Side-chain preferences of a minibinder against HypA

The target is HypA from Epsilonproteobacteria, a maturation factor that helps deliver nickel to hydrogenase. Its site combines an exposed strand edge with a neighbouring helical surface. The starting 63-residue minibinder pairs its first strand with that edge and lays its helix against the surface beside it.

Target sequence: MHELSIVQSMMKIVEKASQGKEVKKLVVKIGKMSGIEPHFLKESFDFFKEGTVCETAEMEIIEVDVRIKCFGCGNESDIKGFDFHCPVCGSEKTKIIAGEEMHIEYIEVKE

Starting binder: NDKTIRIWFGWEIRGDIIIIRMRLKTPSGKVFRKTVELPYTERMRPDVFLIVLQAADDFLDEQ

Computed backbone of the complex, before any changes:
């Protein structure tokens, strides 16, 4: 449900930014904690791209790992699950600093 | 030669407002920027990405 609305909005943005030029590539950044499933987003894009400036485009997804800052020891760490304790010192005093984003990074247009 | 159009947007939620920052860099190297503030409530959390995308859509209409 969310993925379809996001794709529709993204395609409007891409069409405007392309200024009518054919789009070759759409690069999107998706955080692992964004709640957006990359596979479903890409399937939705492929389904709706026909008849648009994106008809022949490839969506490339850059997944962003969850990254925390520890206020116990000051280290920044990538984490792979939902355990937000610092992997260096074990402190629970951490803050997510990356991994929640979803945005367009860039598009490539033809000629 | 430059075929890349960069569209950046980020947001920050501060209590009852959402701050959305947007940037467009065209192939010619022109950079456009805009910041908007909108009312925010926790009910809007599932829709934040769509709200941000709508702001980006409006930003592009202005260029």
């Amino acid at each position: 449900m969310h993925e379809l609305s996001i794709v529709q909005s993204m395609m409007k943005i891409v069409e405007k930014a392309s200024q009518g030029k054919e789009v070759k590539k759409l690069v999107v950044k998706i955080g692992k904690m964004s709640g957006i499933e990359p596979h479903f987003l890409k399937e939705s894009f492929d389904f709706f791209k026909e008849g648009t400036v994106c008809e022949t485009a490839e969506m490339e997804i850059i997944e962003v790992d969850v990254r925390i800052k520890c206020f116990g020891c000051g280290n920044e760490s990538d984490i792979k699950g939902f355990d937000f304790h610092c992997p260096v010192c074990g402190s629970e005093k951490t803050k997510i600093i990356a991994g929640e984003e979803m945005h367009i990074e860039y598009i490539e247009v033809k000629e | 030669n430059d075929k890349t159009i960069r569209i950046w947007f980020g947001w920050e939620i501060r209590g009852d407002i959402i701050i959305i920052r947007m940037r467009l860099k065209t192939p010619s190297g022109k950079v456009f920027r805009k910041t908007v503030e909108l009312p925010y409530t926790e009910r809007m959390r599932p829709d934040v990405f769509l709200i941000v995308l709508q702001a980006a859509d409006d930003f592009l209409d202005e260029q």

All structures are predicted, and the binding outcomes are computed from them rather than measured. Each trial is compared with the parent sequence, the best design up to that point.

Trial 1, I7K, is predicted to weaken binding greatly. In the binder's first strand, I7 rests against target A17, whereas the lysine variant cannot be placed reliably. A charge is probably costly in this nonpolar setting.

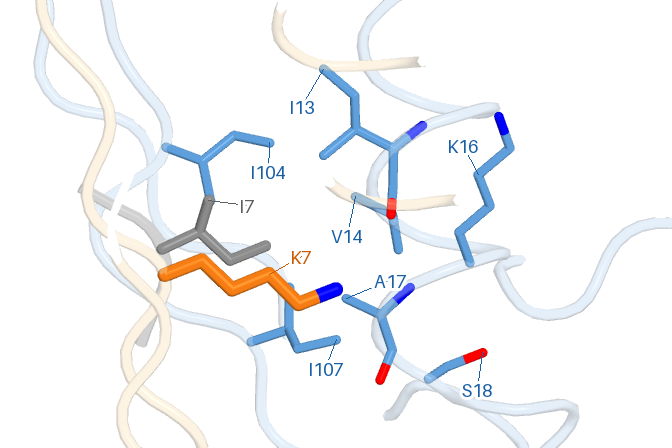
I7K overlaid on the parent pose near target I13, A17 and I104, with the old side chain gray, the new one orange and target residues blue. In every panel, a dashed line is a polar contact in that particular model; the text follows the consensus of the predictions, so the two can differ.

In trial 2, I7V leaves predicted affinity about the same. Valine only grazes target A17 and I104 to Y106, but its branched, nonpolar character seems sufficient. Neutral mutations like this are not carried forward.

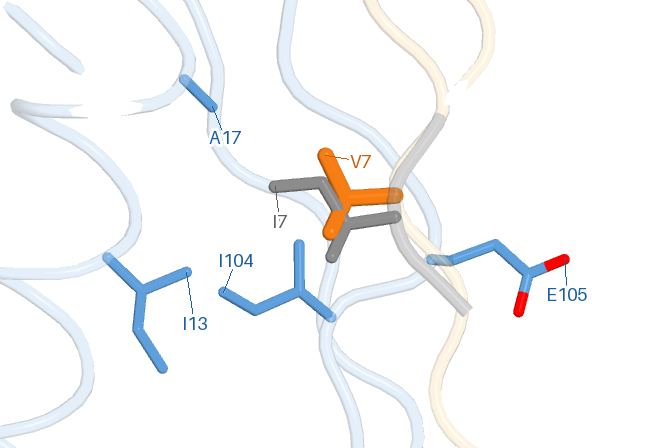
I7V beside target I13, A17, I104 and E105.

R6M, in trial 3, comes out level in the prediction. Both side chains lie against target Y106, suggesting that this strand position uses its hydrocarbon portion more than its charge.

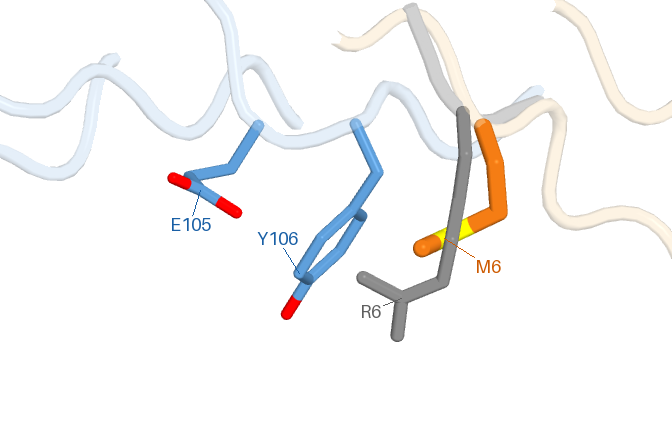
R6M with target E105 and Y106.

Trial 4 introduces D61W, and the modelled interface deteriorates. On the binder's helix, D61 forms a salt bridge with target K16. Tryptophan cannot supply that charge pairing, and the variant has no dependable docked structure.

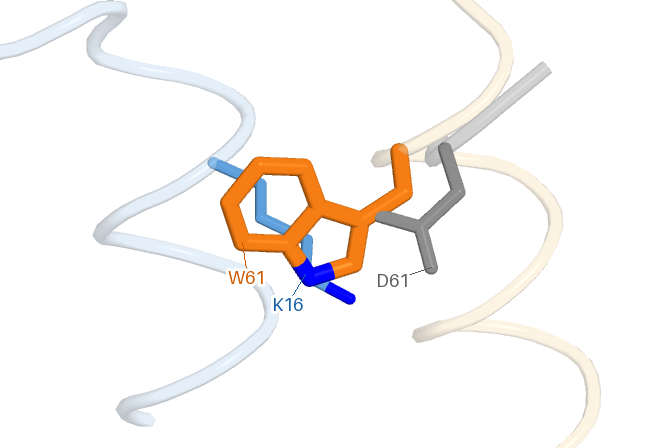
D61W overlaid on the parent pose beside target K16.

Trial 5, I5L+D61M, gives a predicted loss. Binder I5 touches target A17 and I107 and hydrogen-bonds to the latter through the backbone. The variant's placement is uncertain, and the altered branching at position 5 cannot be separated from the missing charge at 61.

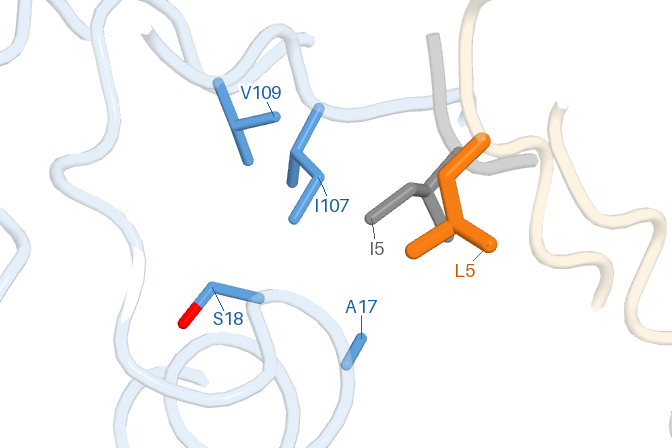
I5L overlaid on the parent pose near target A17, I107 and V109.

With I7Y in trial 6, predicted affinity decreases. No reliable arrangement shows what replaces the isoleucine's contact with target A17. Given the lysine and valine results, tyrosine may be too bulky or polar here.

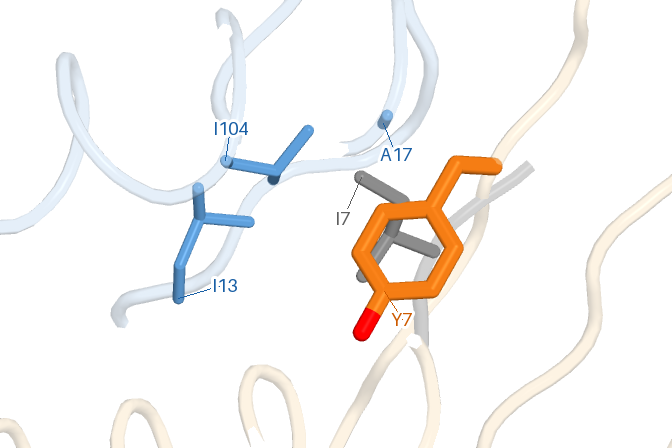
I7Y among target I13, A17 and I104.

Trial 7, T26L+D57S, makes little difference to predicted binding. Position 26, in the binder's second strand, has no consistent target contact in either form. On the helix, S57 exchanges salt bridges to target K12 and K16 for a hydrogen bond to K16, while binder W8 loses contact with target H103. The charge at 57 appears dispensable in this pairing.

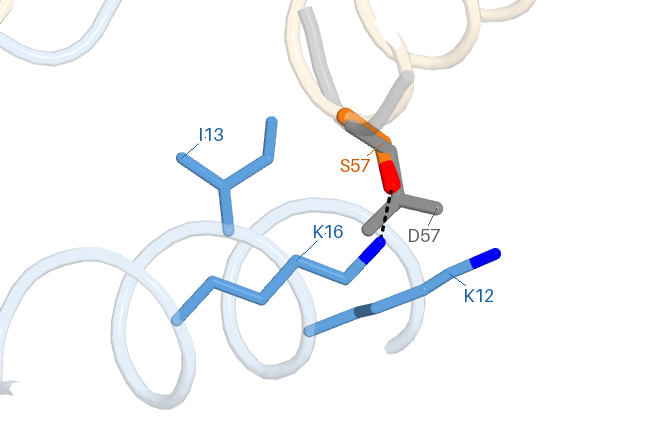
D57S near target K12, I13 and K16.

In trial 8, L50Q is likewise neutral in the prediction. Leucine on the binder's helix packs against target S5 and I6, whereas glutamine hydrogen-bonds to S5 and S9. These bonds may offset the lost packing, which includes that of binder L53 on target M10.

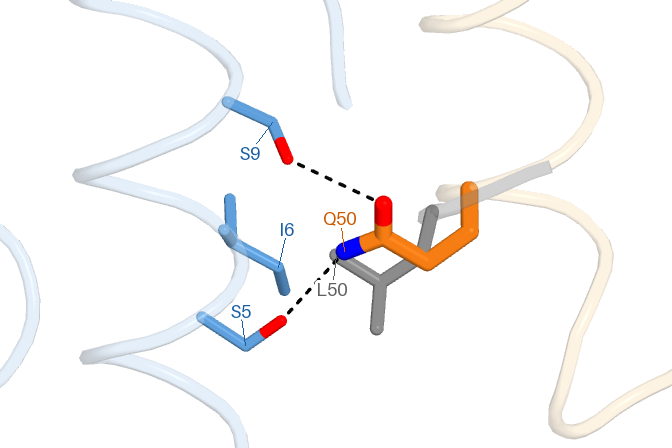
L50Q beside target S5, I6 and S9.

D57Y+L60E comes out behind in the prediction for trial 9. In the parent sequence, D57 pairs with target K12 and K16, and L60 covers target I13 and K16. Placing a carboxylate near I13 could be unfavourable, but the variant docks uncertainly and neither mutation is isolated.

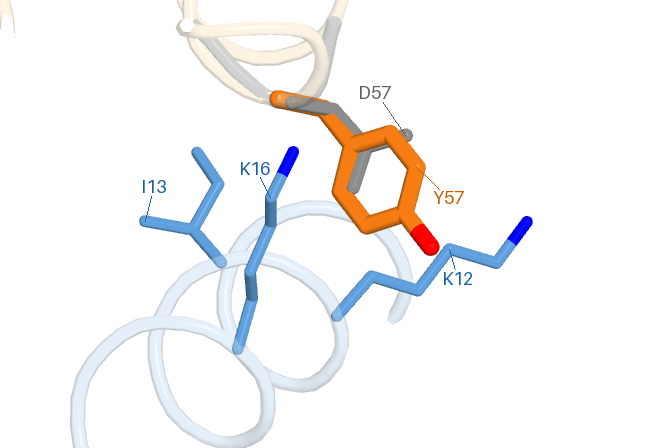
D57Y with target K12, I13 and K16.

Trial 10, I7Y+L60Q, is predicted to weaken binding. It replaces aliphatic side chains facing target A17, I13 and K16 with more polar ones, and no trustworthy pose results. Because I7Y alone is already unfavourable, the effect of L60Q is unresolved.

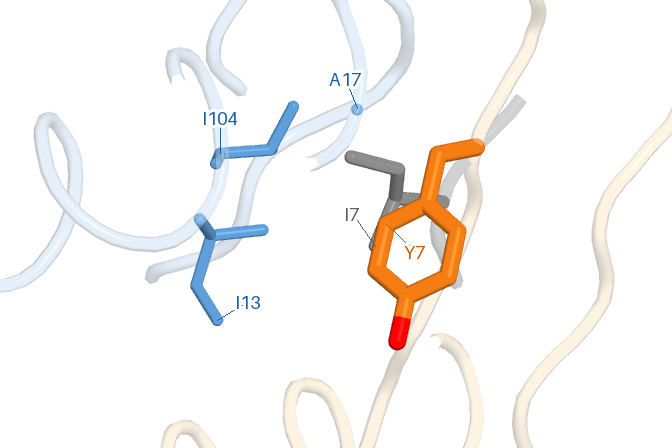
I7Y, from the double mutant, near target I13, A17 and I104.

In trial 11, R6K+D57E leaves predicted affinity essentially unchanged. Binder K6 only brushes target E105 and Y106, where arginine packs against Y106. Binder E57 still touches target K12 and K16 but forms a salt bridge only with K16. Together, these charge-preserving exchanges appear tolerated.

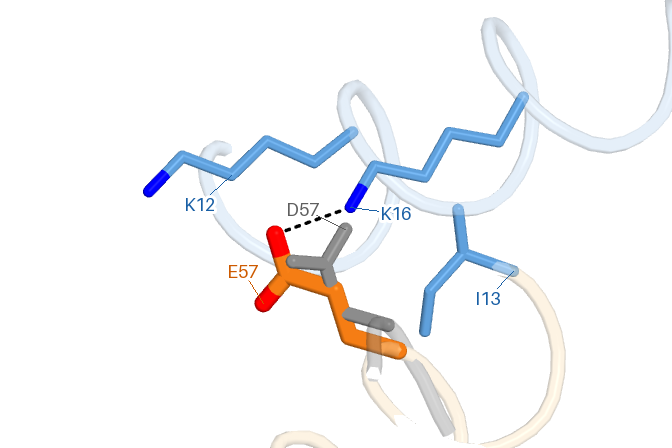
D57E beside target K12, I13 and K16.

Trial 12, D2Y, produces a large predicted gain. The aspartate near the start of the binder's first strand has no stable partner, while tyrosine packs against target K24, V109 and K110. Its ring plausibly anchors the strand against the valine and the hydrocarbon stems of the lysines. Elsewhere, binder I7 gains contact with target I104, and binder L53 loses target M10. D2Y enters the parent sequence.

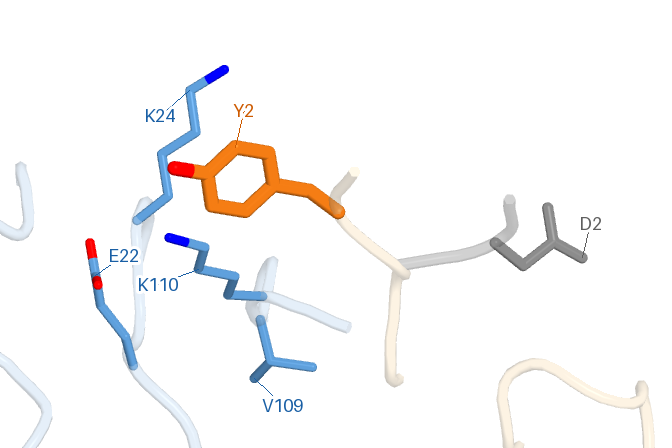
D2Y near target K24, V109 and K110, with the old binder overlaid on the new pose.

With K3H+D61W in trial 13, the modelled interface deteriorates sharply. Binder K3 shares a backbone hydrogen bond with target V109 and touches E111, though it lies near the like-charged target K21. The variant cannot be positioned with confidence. Since D61W is unfavourable alone in trial 4, histidine's share is unclear.

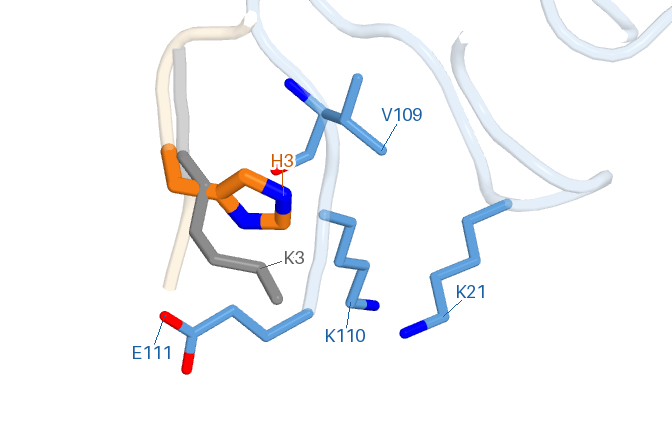
K3H with target K21, V109, K110 and E111.

In trial 14, T4L decreases predicted affinity. Leucine keeps the threonine's contact with target Y106 and adds E108, so the contacts do not explain the loss. The binder's strand may prefer a β-branched residue, which favours an extended backbone.

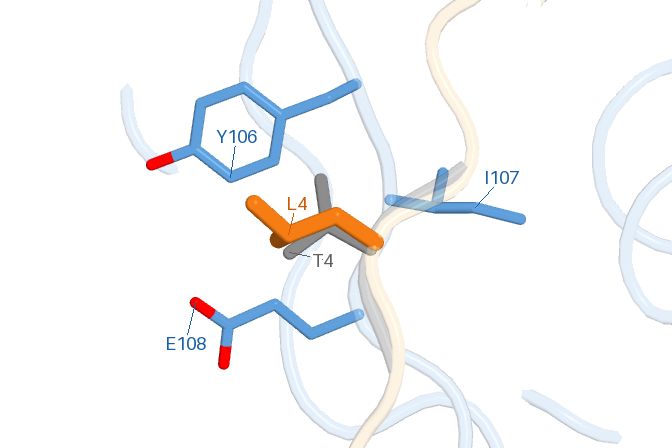
T4L beside target Y106, I107 and E108.

Trial 15, F9Y+A56G, falls far behind in the prediction. Binder F9 lies against target M102, H103 and I104, but tyrosine retains only H103. Binder position 56 skims target I13 with either residue, although glycine may destabilise the helix. Binder I7 also loses target A17, while L53 regains target M10. Either mutation could be responsible.

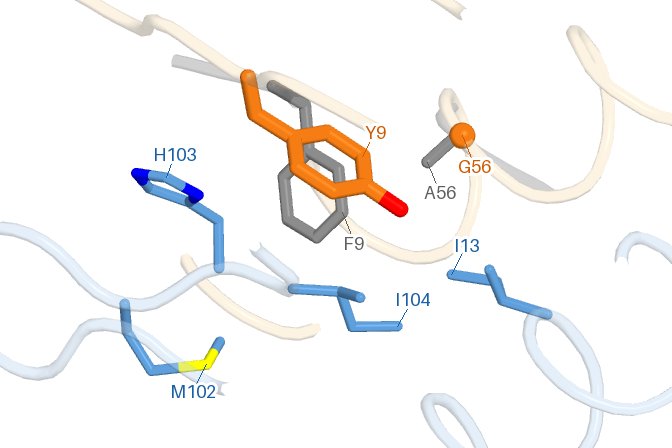
F9Y+A56G near target I13, M102, H103 and I104.

N1H, in trial 16, has no appreciable predicted effect. The binder's terminal residue stops packing against target E111 but keeps their backbone hydrogen bond, which needs no particular side chain. Binder Y2 adds contact with target E108.

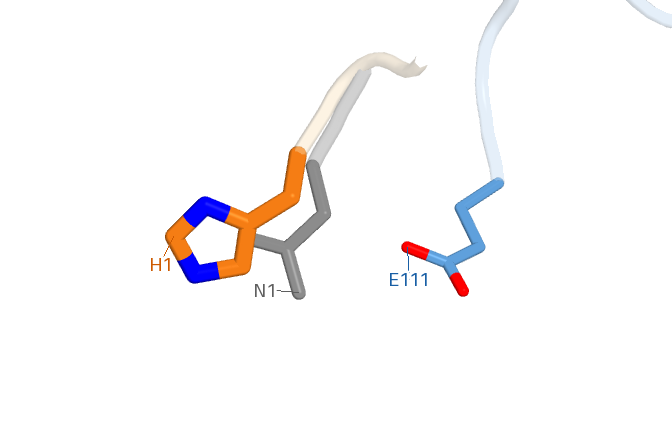
N1H next to target E111.

Trial 17, D61Y, brings a large predicted loss. Tyrosine still lies against target K16, but the salt bridge is gone. Together with the tryptophan and methionine variants, this suggests that binder position 61 contributes mainly through its negative charge.

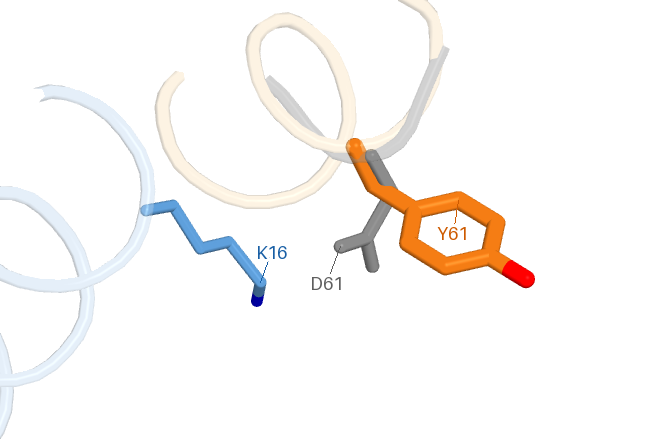
D61Y beside target K16.

In trial 18, F9S is predicted to strengthen binding. Serine gives up the ring's packing on target M102, H103 and I104, scarcely reaching the last two. Meanwhile, binder I7 and L53 gain contacts with target I107 and M10 respectively, and binder D61 loses its packing on target K16 while keeping the salt bridge. A small residue may let the neighbouring surfaces settle together, a reading compatible with the tyrosine variant. F9S joins D2Y in the parent sequence.

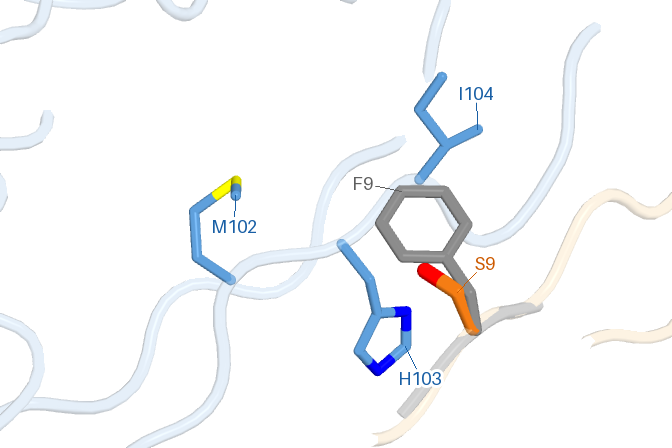
F9S with target M102, H103 and I104.

Trial 19 combines T4V+F49H, and the modelled interface improves. Binder V4 preserves the contact with target Y106 and, unlike leucine, the β-branching of threonine. On the binder's helix, H49 loses the phenylalanine's contact with target I6, retains S34, I36 and M102, and adds a hydrogen bond to the S34 backbone. A salt bridge also appears between binder R45 and target E100. Both mutations are kept, though neither can be credited alone.

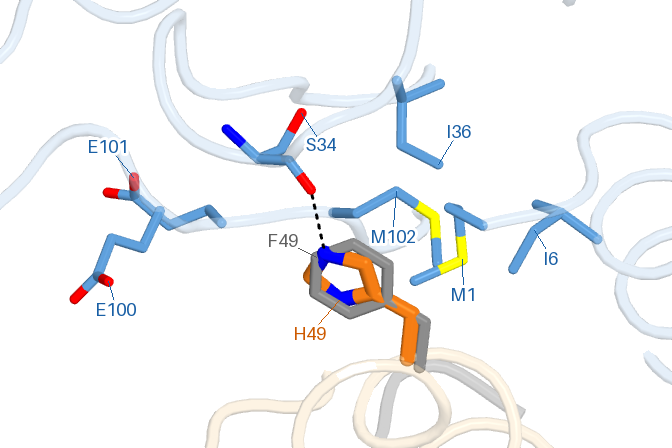
F49H among target I6, S34, I36, E100 and M102.

The best design overall carries D2Y+T4V+F9S+F49H. It comes out far ahead of the starting binder in the prediction, with a confidently modelled interface.

Final binder: NYKVIRIWSGWEIRGDIIIIRMRLKTPSGKVFRKTVELPYTERMRPDVHLIVLQAADDFLDEQ

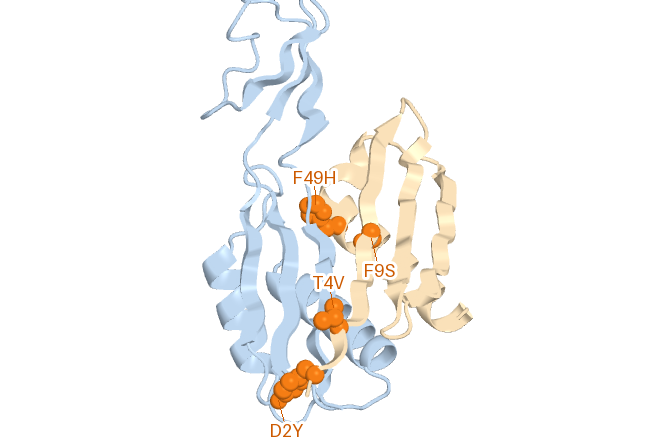
The final complex, with the target pale blue, the binder pale orange and side chains that differ from the start as orange spheres.

The predictions favour a binder whose first strand pairs, backbone to backbone, with target E105, I107 and V109. Along this strand they favour tyrosine at position 2, against target K24, V109 and K110, a β-branched residue at 4, and compact aliphatic side chains at 5 and 7 facing target A17, with firmer evidence at 7. Position 6 accepts other long side chains, and serine is preferred to phenylalanine at 9.

On the binder's helix, the favoured design keeps L53 and L60 against the nonpolar surface around target I13, and an acidic residue at 61 paired with target K16. Histidine at 49, tested only alongside V4, offers both packing and a hydrogen bond at target S34, while binder positions 50 and 57 tolerate some polar alternatives. The changes to avoid, according to the predictions, are a charge or a large ring at 7, leucine at 4, and bulky uncharged residues at 61. Polar residues at 60 and glycine at 56 are also suspect, although they appear only in combined mutations.